# Side-chain replacements in a minibinder against D-aminoacyl-tRNA deacylase

The binder covers a surface of D-aminoacyl-tRNA deacylase made up of an exposed β-strand edge, part of the sheet behind it and the neighbouring loops. It is a 73-residue miniprotein that pairs its second strand with this edge and lays its helix alongside. All structures and changes in binding described here are predictions, not measurements.

Target sequence: MKAVVTRVRSASVVVDDSVVGSIPDSDVGGLLVLIGVATGDTSATARAMAEKLARLRIFEGSTADGRPTEVSALDVDAPMLVVSQFTLMGDTSHGRRPSWSAAAKPAEAEPIFNACVEELRDRGLSVDTGVFGAYMAVESVNDGPFTVLVDIPSGDRS

Starting binder: MRRRRPVNGAVIETNPGREPVRTRMLLMPSPEALERVLDEHPDAEVVGPLEIEPNPNGGITITILSVTIDEDR

Each mutant is built from, and compared with, the current lead, which is initially the starting binder. Replaced residues always belong to the binder.

## 1. Val7→Ala, Glu35→Arg, Leu50→Met

Val7 grazes the target's Tyr135, helix residue Glu35 touches its Arg97 and Trp100, and Leu50 rests on its Leu149. The replacements are predicted to be tolerated, and the lead stands. Met50 keeps the Leu149 contact, while Ala7 and Arg35 have no steady partner, suggesting that the Glu35 contacts are dispensable.

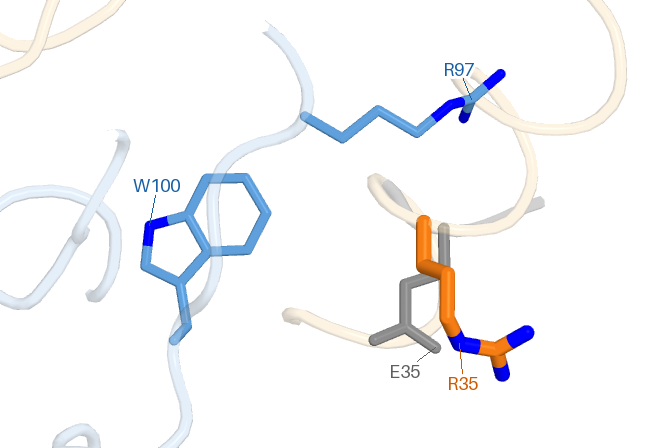
Glu35→Arg beside target Arg97 and Trp100, with the old side chain gray, the new one orange and target residues blue. Here and below, any dashes link polar atoms that lie close in one sampled model; the text goes by what most predictions agree on, which may be fewer bonds.

## 2. Leu27→Arg

Leu27, on the pairing strand, packs against the target's Val83, Gln85, Met136 and Val138 and hydrogen-bonds to Met136 through the backbone. The mutant scores below the current lead. No reliable bound arrangement emerges, probably because this largely nonpolar pocket cannot accommodate a long, charged side chain.

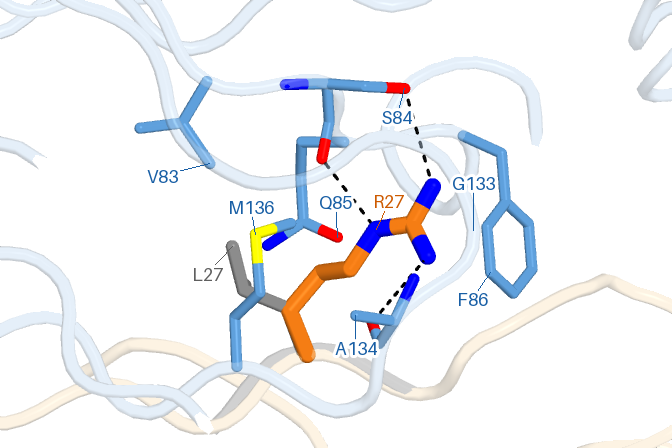
Leu27→Arg among target Val83, Gln85, Phe86 and Met136.

## 3. Glu19→Lys, Leu26→Gln, Leu65→Tyr

Glu19 brushes the target's Asn142 and Gly144, Leu26 lies on its Tyr135 and Ala137, and Leu65 meets its Thr87 and Trp100. The mutant scores level with the current lead and is set aside. Lys19 has no steady contact, Gln26 hydrogen-bonds to Tyr135, and Tyr65 additionally reaches target Thr92 and Pro98. There seems to be room for these side chains, but no net reward.

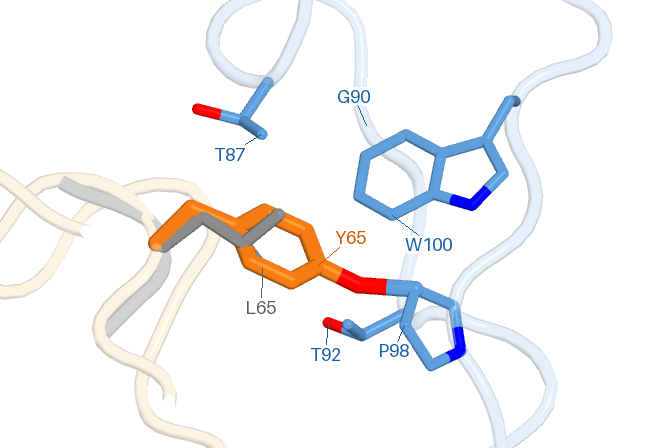
Leu65→Tyr near target Thr87, Thr92, Pro98 and Trp100.

## 4. Asn15→Pro

Asn15 sits in the loop before the pairing strand, only skimming the target's Gly144 and Pro145. The replacement is predicted to be advantageous and is carried forward. Pro15 has no steady target contact, so direct packing does not explain the gain. Proline restricts backbone rotation and may hold the loop in a suitable shape.

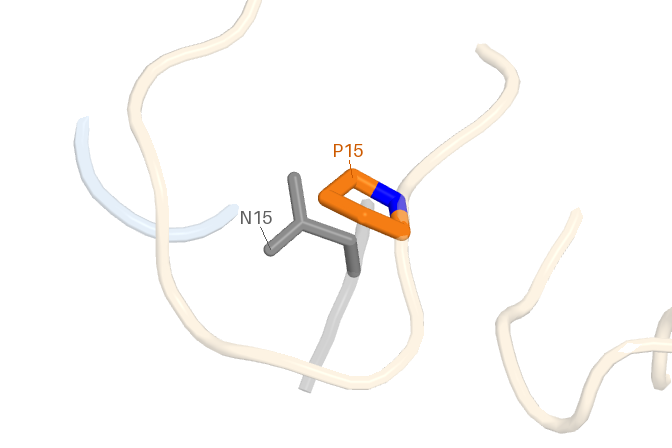
Asn15→Pro, with the old binder superposed on the new pose and no target residue near enough to draw.

## 5. Val21→Gln, Leu26→Lys, Leu27→Asn

On the pairing strand, Val21 bonds to the backbone of target Asn142, Leu26 covers target Tyr135 and Ala137, and Leu27 fills its pocket. This combination is predicted to be damaging. Gln21 and Lys26 preserve the old contacts. Asn27 hydrogen-bonds to target Ser84 and Gln85 but leaves Val83 and Val138. Polar bonds probably fail to repay the lost nonpolar packing, although Asn27 is not tested alone.

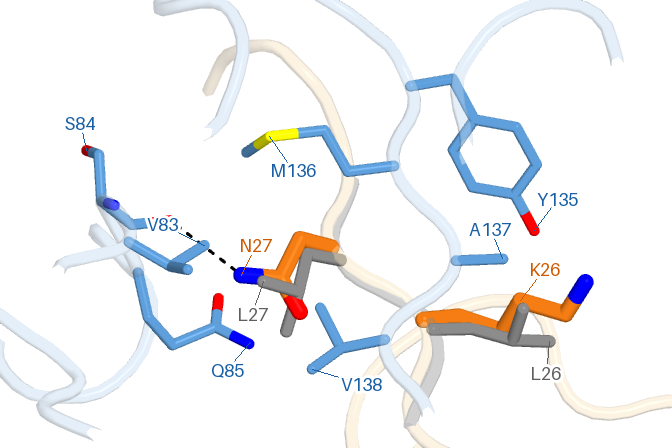
Leu27→Asn and Leu26→Lys near target Ser84, Gln85, Tyr135 and Met136.

## 6. Ile12→Val, Glu19→Met, Leu34→Thr

Ile12 and Glu19 lightly touch the target's Asn142 and Gly144, respectively, while the binder's Leu34 packs on target Phe86 and Trp100. The mutant scores below the current lead. Val12 and Met19 remain marginal. Thr34 retains Trp100 but loses Phe86, as does the binder's Met28, making poorer cover of this aromatic patch the likeliest cause.

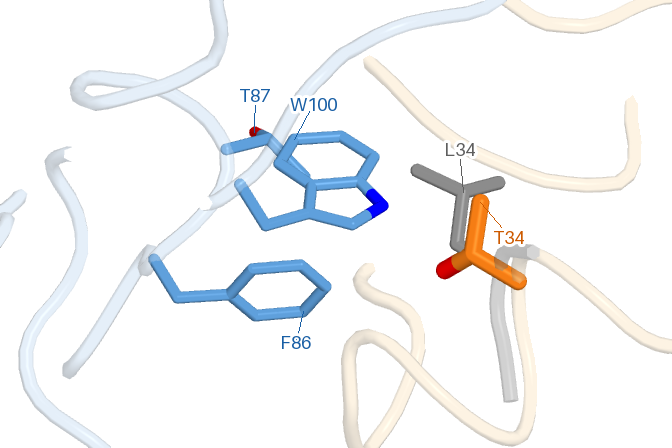
Leu34→Thr facing target Phe86, Thr87 and Trp100.

## 7. Thr23→Leu

Thr23 pairs with the target's Ser140 through backbone hydrogen bonds. Leucine is predicted to be tolerated, leaving the lead unchanged. It preserves the pairing and packs on target Asn142, so the backbone seems to matter more here than the hydroxyl group.

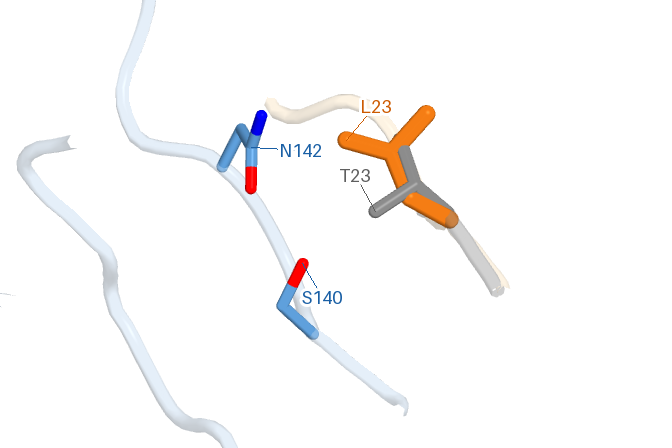
Thr23→Leu beside target Ser140 and Asn142.

## 8. Met28→Leu, Pro29→Tyr, Glu35→Tyr

Met28 spans the target's Phe86 and Tyr135, Pro29 lies along its Gly133 to Tyr135, and Glu35 now forms a salt bridge with its Arg97 and a hydrogen bond with its Trp100. Together the replacements are predicted to be damaging. Leu28 loses Phe86, Tyr29 loses Tyr135, and Tyr35 keeps Trp100 without the salt bridge. Since position 35 accepted arginine earlier, the loop replacements are the stronger suspects.

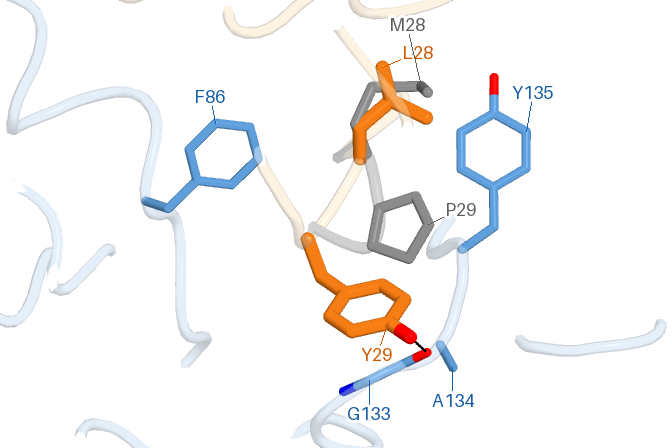
Pro29→Tyr and Met28→Leu near target Phe86, Gly133, Ala134 and Tyr135.

## 9. Leu34→Gln, Leu38→Glu, Val46→Ser

The binder's Leu34 covers target Phe86 and Trp100, Leu38 leans on target Arg97 and Pro98, and Val46 also meets Pro98. The resulting mutant scores below the current lead. Gln34 hardly reaches the aromatic rings, and neither Glu38 nor Ser46 holds Pro98. Glu38 gains a salt bridge with Arg97, but this apparently cannot offset making a hydrophobic face polar.

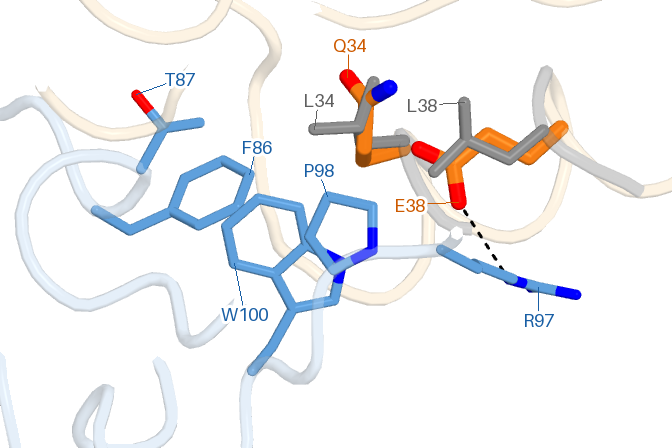
Leu34→Gln and Leu38→Glu opposite target Phe86, Arg97, Pro98 and Trp100.

## 10. Leu27→Val, Met28→Phe, Leu50→Met

Leu27 occupies its pocket, Met28 touches target Phe86 and Tyr135, and Leu50 contacts target Leu149. The set is predicted to be damaging. Phe28 and Met50 keep their partners, whereas the shorter Val27 no longer reaches target Val83 or Val138. Position 27 thus appears to need reach as well as hydrophobicity, though Phe28 may share the cost.

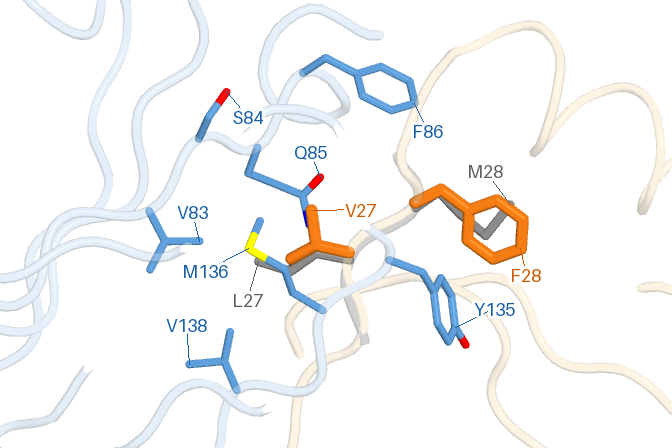
Leu27→Val and Met28→Phe among target Val83, Gln85, Phe86, Tyr135 and Val138.

## 11. Glu19→Asp, Arg24→His, Met25→Arg

Glu19 skims target Gly144 and Pro145, and Arg24 forms a salt bridge with target Glu139. Met25 packs on the target's Leu34 and pairs with its Val138. The mutant scores below the current lead. Asp19 stays peripheral, His24 gives up the salt bridge, and Arg25 keeps the backbone pairing but not the packing. Either loss could be responsible, and arginine is a poor chemical match for these nonpolar neighbours.

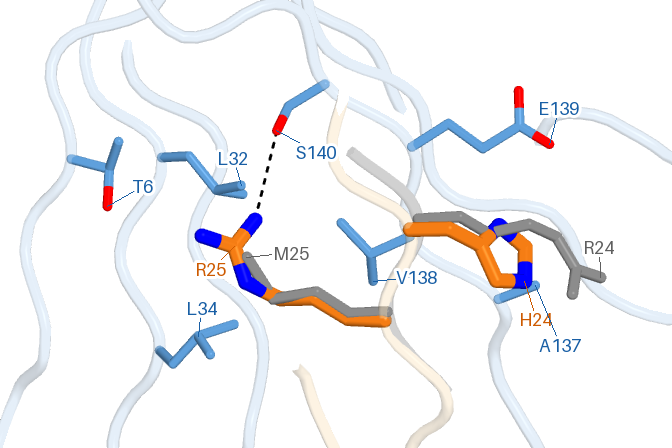
Met25→Arg and Arg24→His near target Leu34, Val138 and Glu139.

## 12. Arg18→Asp

Loop residue Arg18 forms a salt bridge with the target's Glu60 but also lies close to its positively charged Arg7. Reversing the charge is predicted to be tolerated, and the lead is retained. Asp18 merely grazes target Gly144. Removing an attraction and a repulsion together may roughly cancel out.

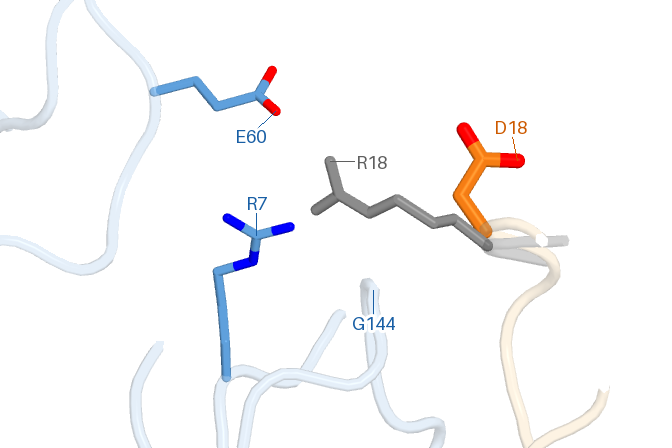
Arg18→Asp near target Arg7, Glu60 and Gly144.

## 13. Met1→Gly, Pro20→Leu, Ile60→Thr

Pro20, near the start of the pairing strand, touches the target's Arg9, while Met1 and Ile60 have no steady partners. The mutant scores above the current lead and takes its place. Leu20 packs on target Val141 and Asp143, the binder's Glu19 gains backbone pairing with target Gly144, and its Arg18 forms a salt bridge with Asp143. Removing proline plausibly lets the strand pair further, although Gly1 and Thr60, still out of contact, could contribute indirectly.

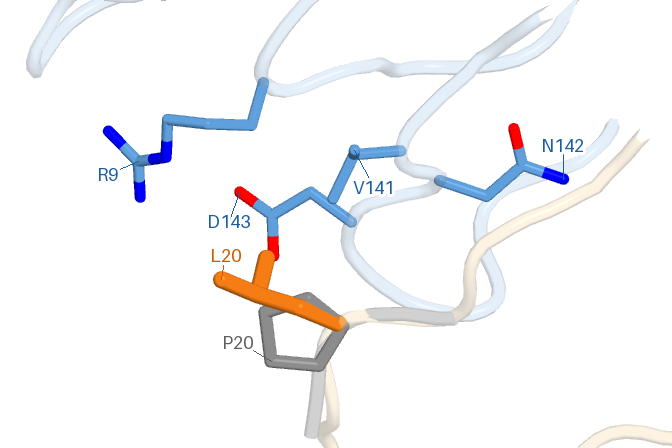
Pro20→Leu beside target Arg9, Val141 and Asp143.

## 14. Gly9→Arg, Thr14→Val, Asp70→Glu

Thr14, in the first strand, rests on the target's Pro145; Gly9 and Asp70 make no lasting contact. These replacements are predicted to be advantageous, and the mutant becomes the current lead. Val14 keeps Pro145, and the binder's Pro15 now packs on target Gly144 and Pro145. A methyl in place of a hydroxyl may suit the proline ring better, but Arg9 and Glu70, though away from the target, cannot be ruled out.

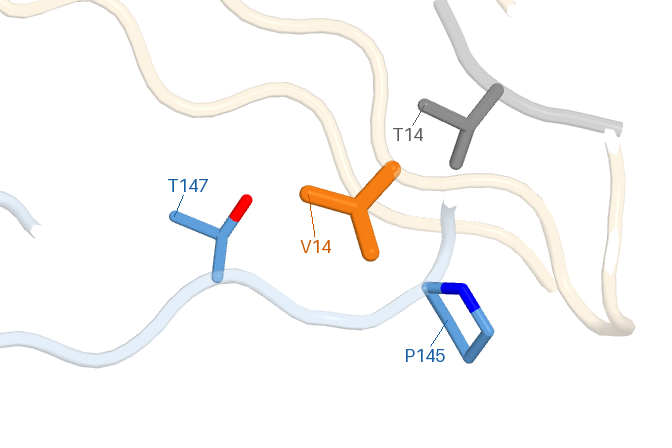
Thr14→Val next to target Pro145 and Thr147.

## 15. Arg22→Pro, Val47→Asn, Asn57→Arg

Arg22 lies against the target's Val141, whereas Val47 and Asn57 have no steady contacts. The mutant scores about even with the current lead and is not kept. Pro22 only brushes target Ser140 and Val141, and the other replacements stay clear. Proline may be acceptable because the backbone bonds to the target come from the flanking positions.

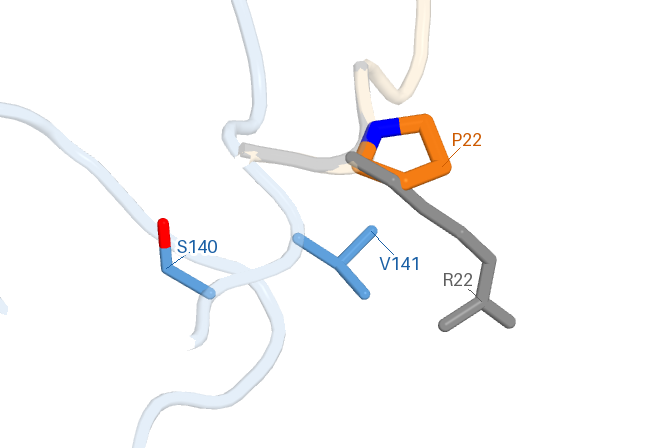
Arg22→Pro beside target Ser140 and Val141.

## 16. Val14→Ile, Leu20→Thr, Ser30→Asp

Val14 meets target Pro145, Leu20 covers target Val141 and Asp143, and Ser30 grazes target Phe86 and Pro106. The changes are predicted to be tolerated, so the lead stays. Ile14 adds target Thr147, Thr20 retains Val141, and Asp30 remains marginal. This fits the idea that position 20 benefits more from losing proline than from leucine itself.

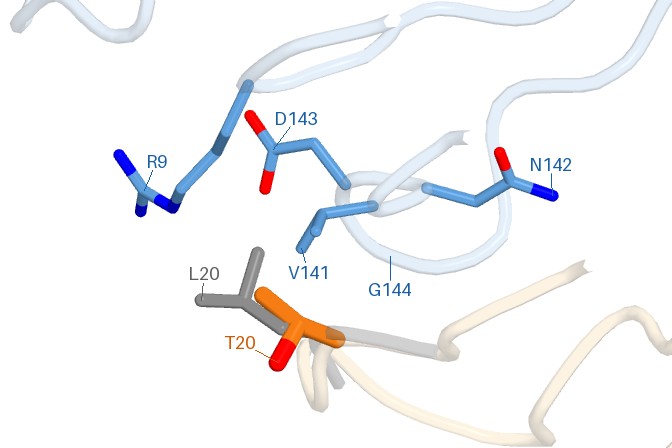
Leu20→Thr near target Arg9, Val141 and Asp143.

## 17. His41→Asn

His41 lies in the loop after the helix, without a steady target contact. The mutant scores on a par with the current lead and is not adopted. Asn41 also stays off the interface, which probably explains the indifference.

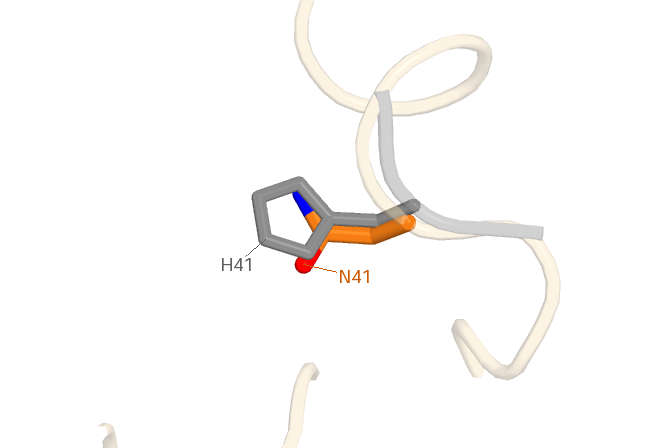
His41→Asn, with no target residue close enough to be shown.

## 18. Gly17→Ala, Met28→Ile, Ile64→Leu

Gly17 skims target Gly144 and Pro145, Met28 spans target Phe86 and Tyr135, and Ile64 packs on target Val4 and Leu88. The combination is predicted to be damaging. Ala17 packs on Pro145 and Leu64 keeps both partners, but Ile28 loses Tyr135. Branching may fit position 28 poorly, or the loop may need glycine's flexibility; the effects are not separated.

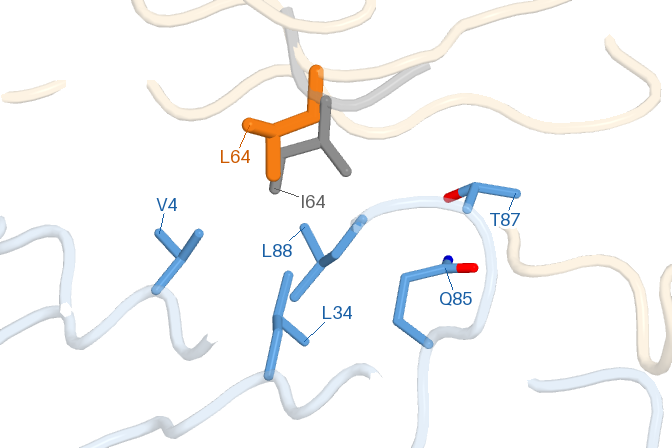
Ile64→Leu near target Val4, Thr87 and Leu88.

## The best design and what the target favors

Mutant 14 is the best design and scores far above the starting binder, with a confidently predicted interface. It carries Met1→Gly, Gly9→Arg, Thr14→Val, Asn15→Pro, Pro20→Leu, Ile60→Thr and Asp70→Glu.

Final binder: GRRRRPVNRAVIEVPPGRELVRTRMLLMPSPEALERVLDEHPDAEVVGPLEIEPNPNGGTTITILSVTIEEDR

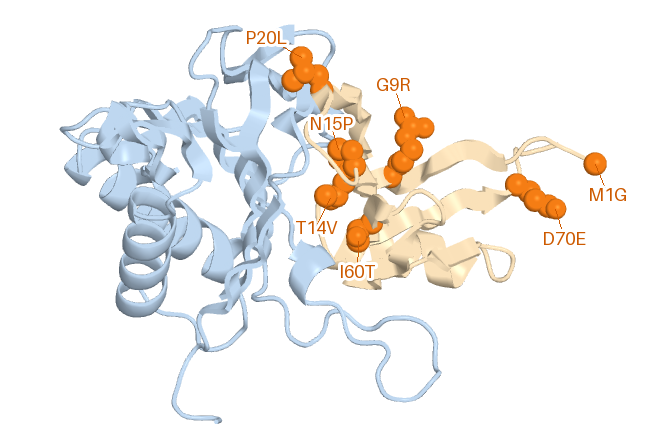
The final complex, with the target pale blue, the binder pale orange and side chains that differ from the start as orange spheres.

The predictions favor a binder strand whose positions 19, 21, 23, 25 and 27 pair with the target backbone from Gly144 to Met136. Leading into it, they favor proline at 15, the only gain traced to a single replacement, and probably a branched nonpolar residue at 14 and a non-proline residue at 20.

Nonpolar side chains appear to anchor the rest. Leucine suits binder position 27, against target Met136 and Val138, and methionine suits 25 and 28. The binder's Leu34, Leu38 and Val46 cover the target patch formed by Phe86, Pro98 and Trp100. Binder positions 18, 22 and 23 are more permissive, as are 26, 35 and 65 in some combinations.

The changes to avoid are charge or reduced reach at 27 and, on the evidence of combined replacements, polar residues at 25, 34, 38 and 46 or altered shape at 28 and 29. In these predictions, a new hydrogen bond or salt bridge does not make up for lost hydrophobic packing.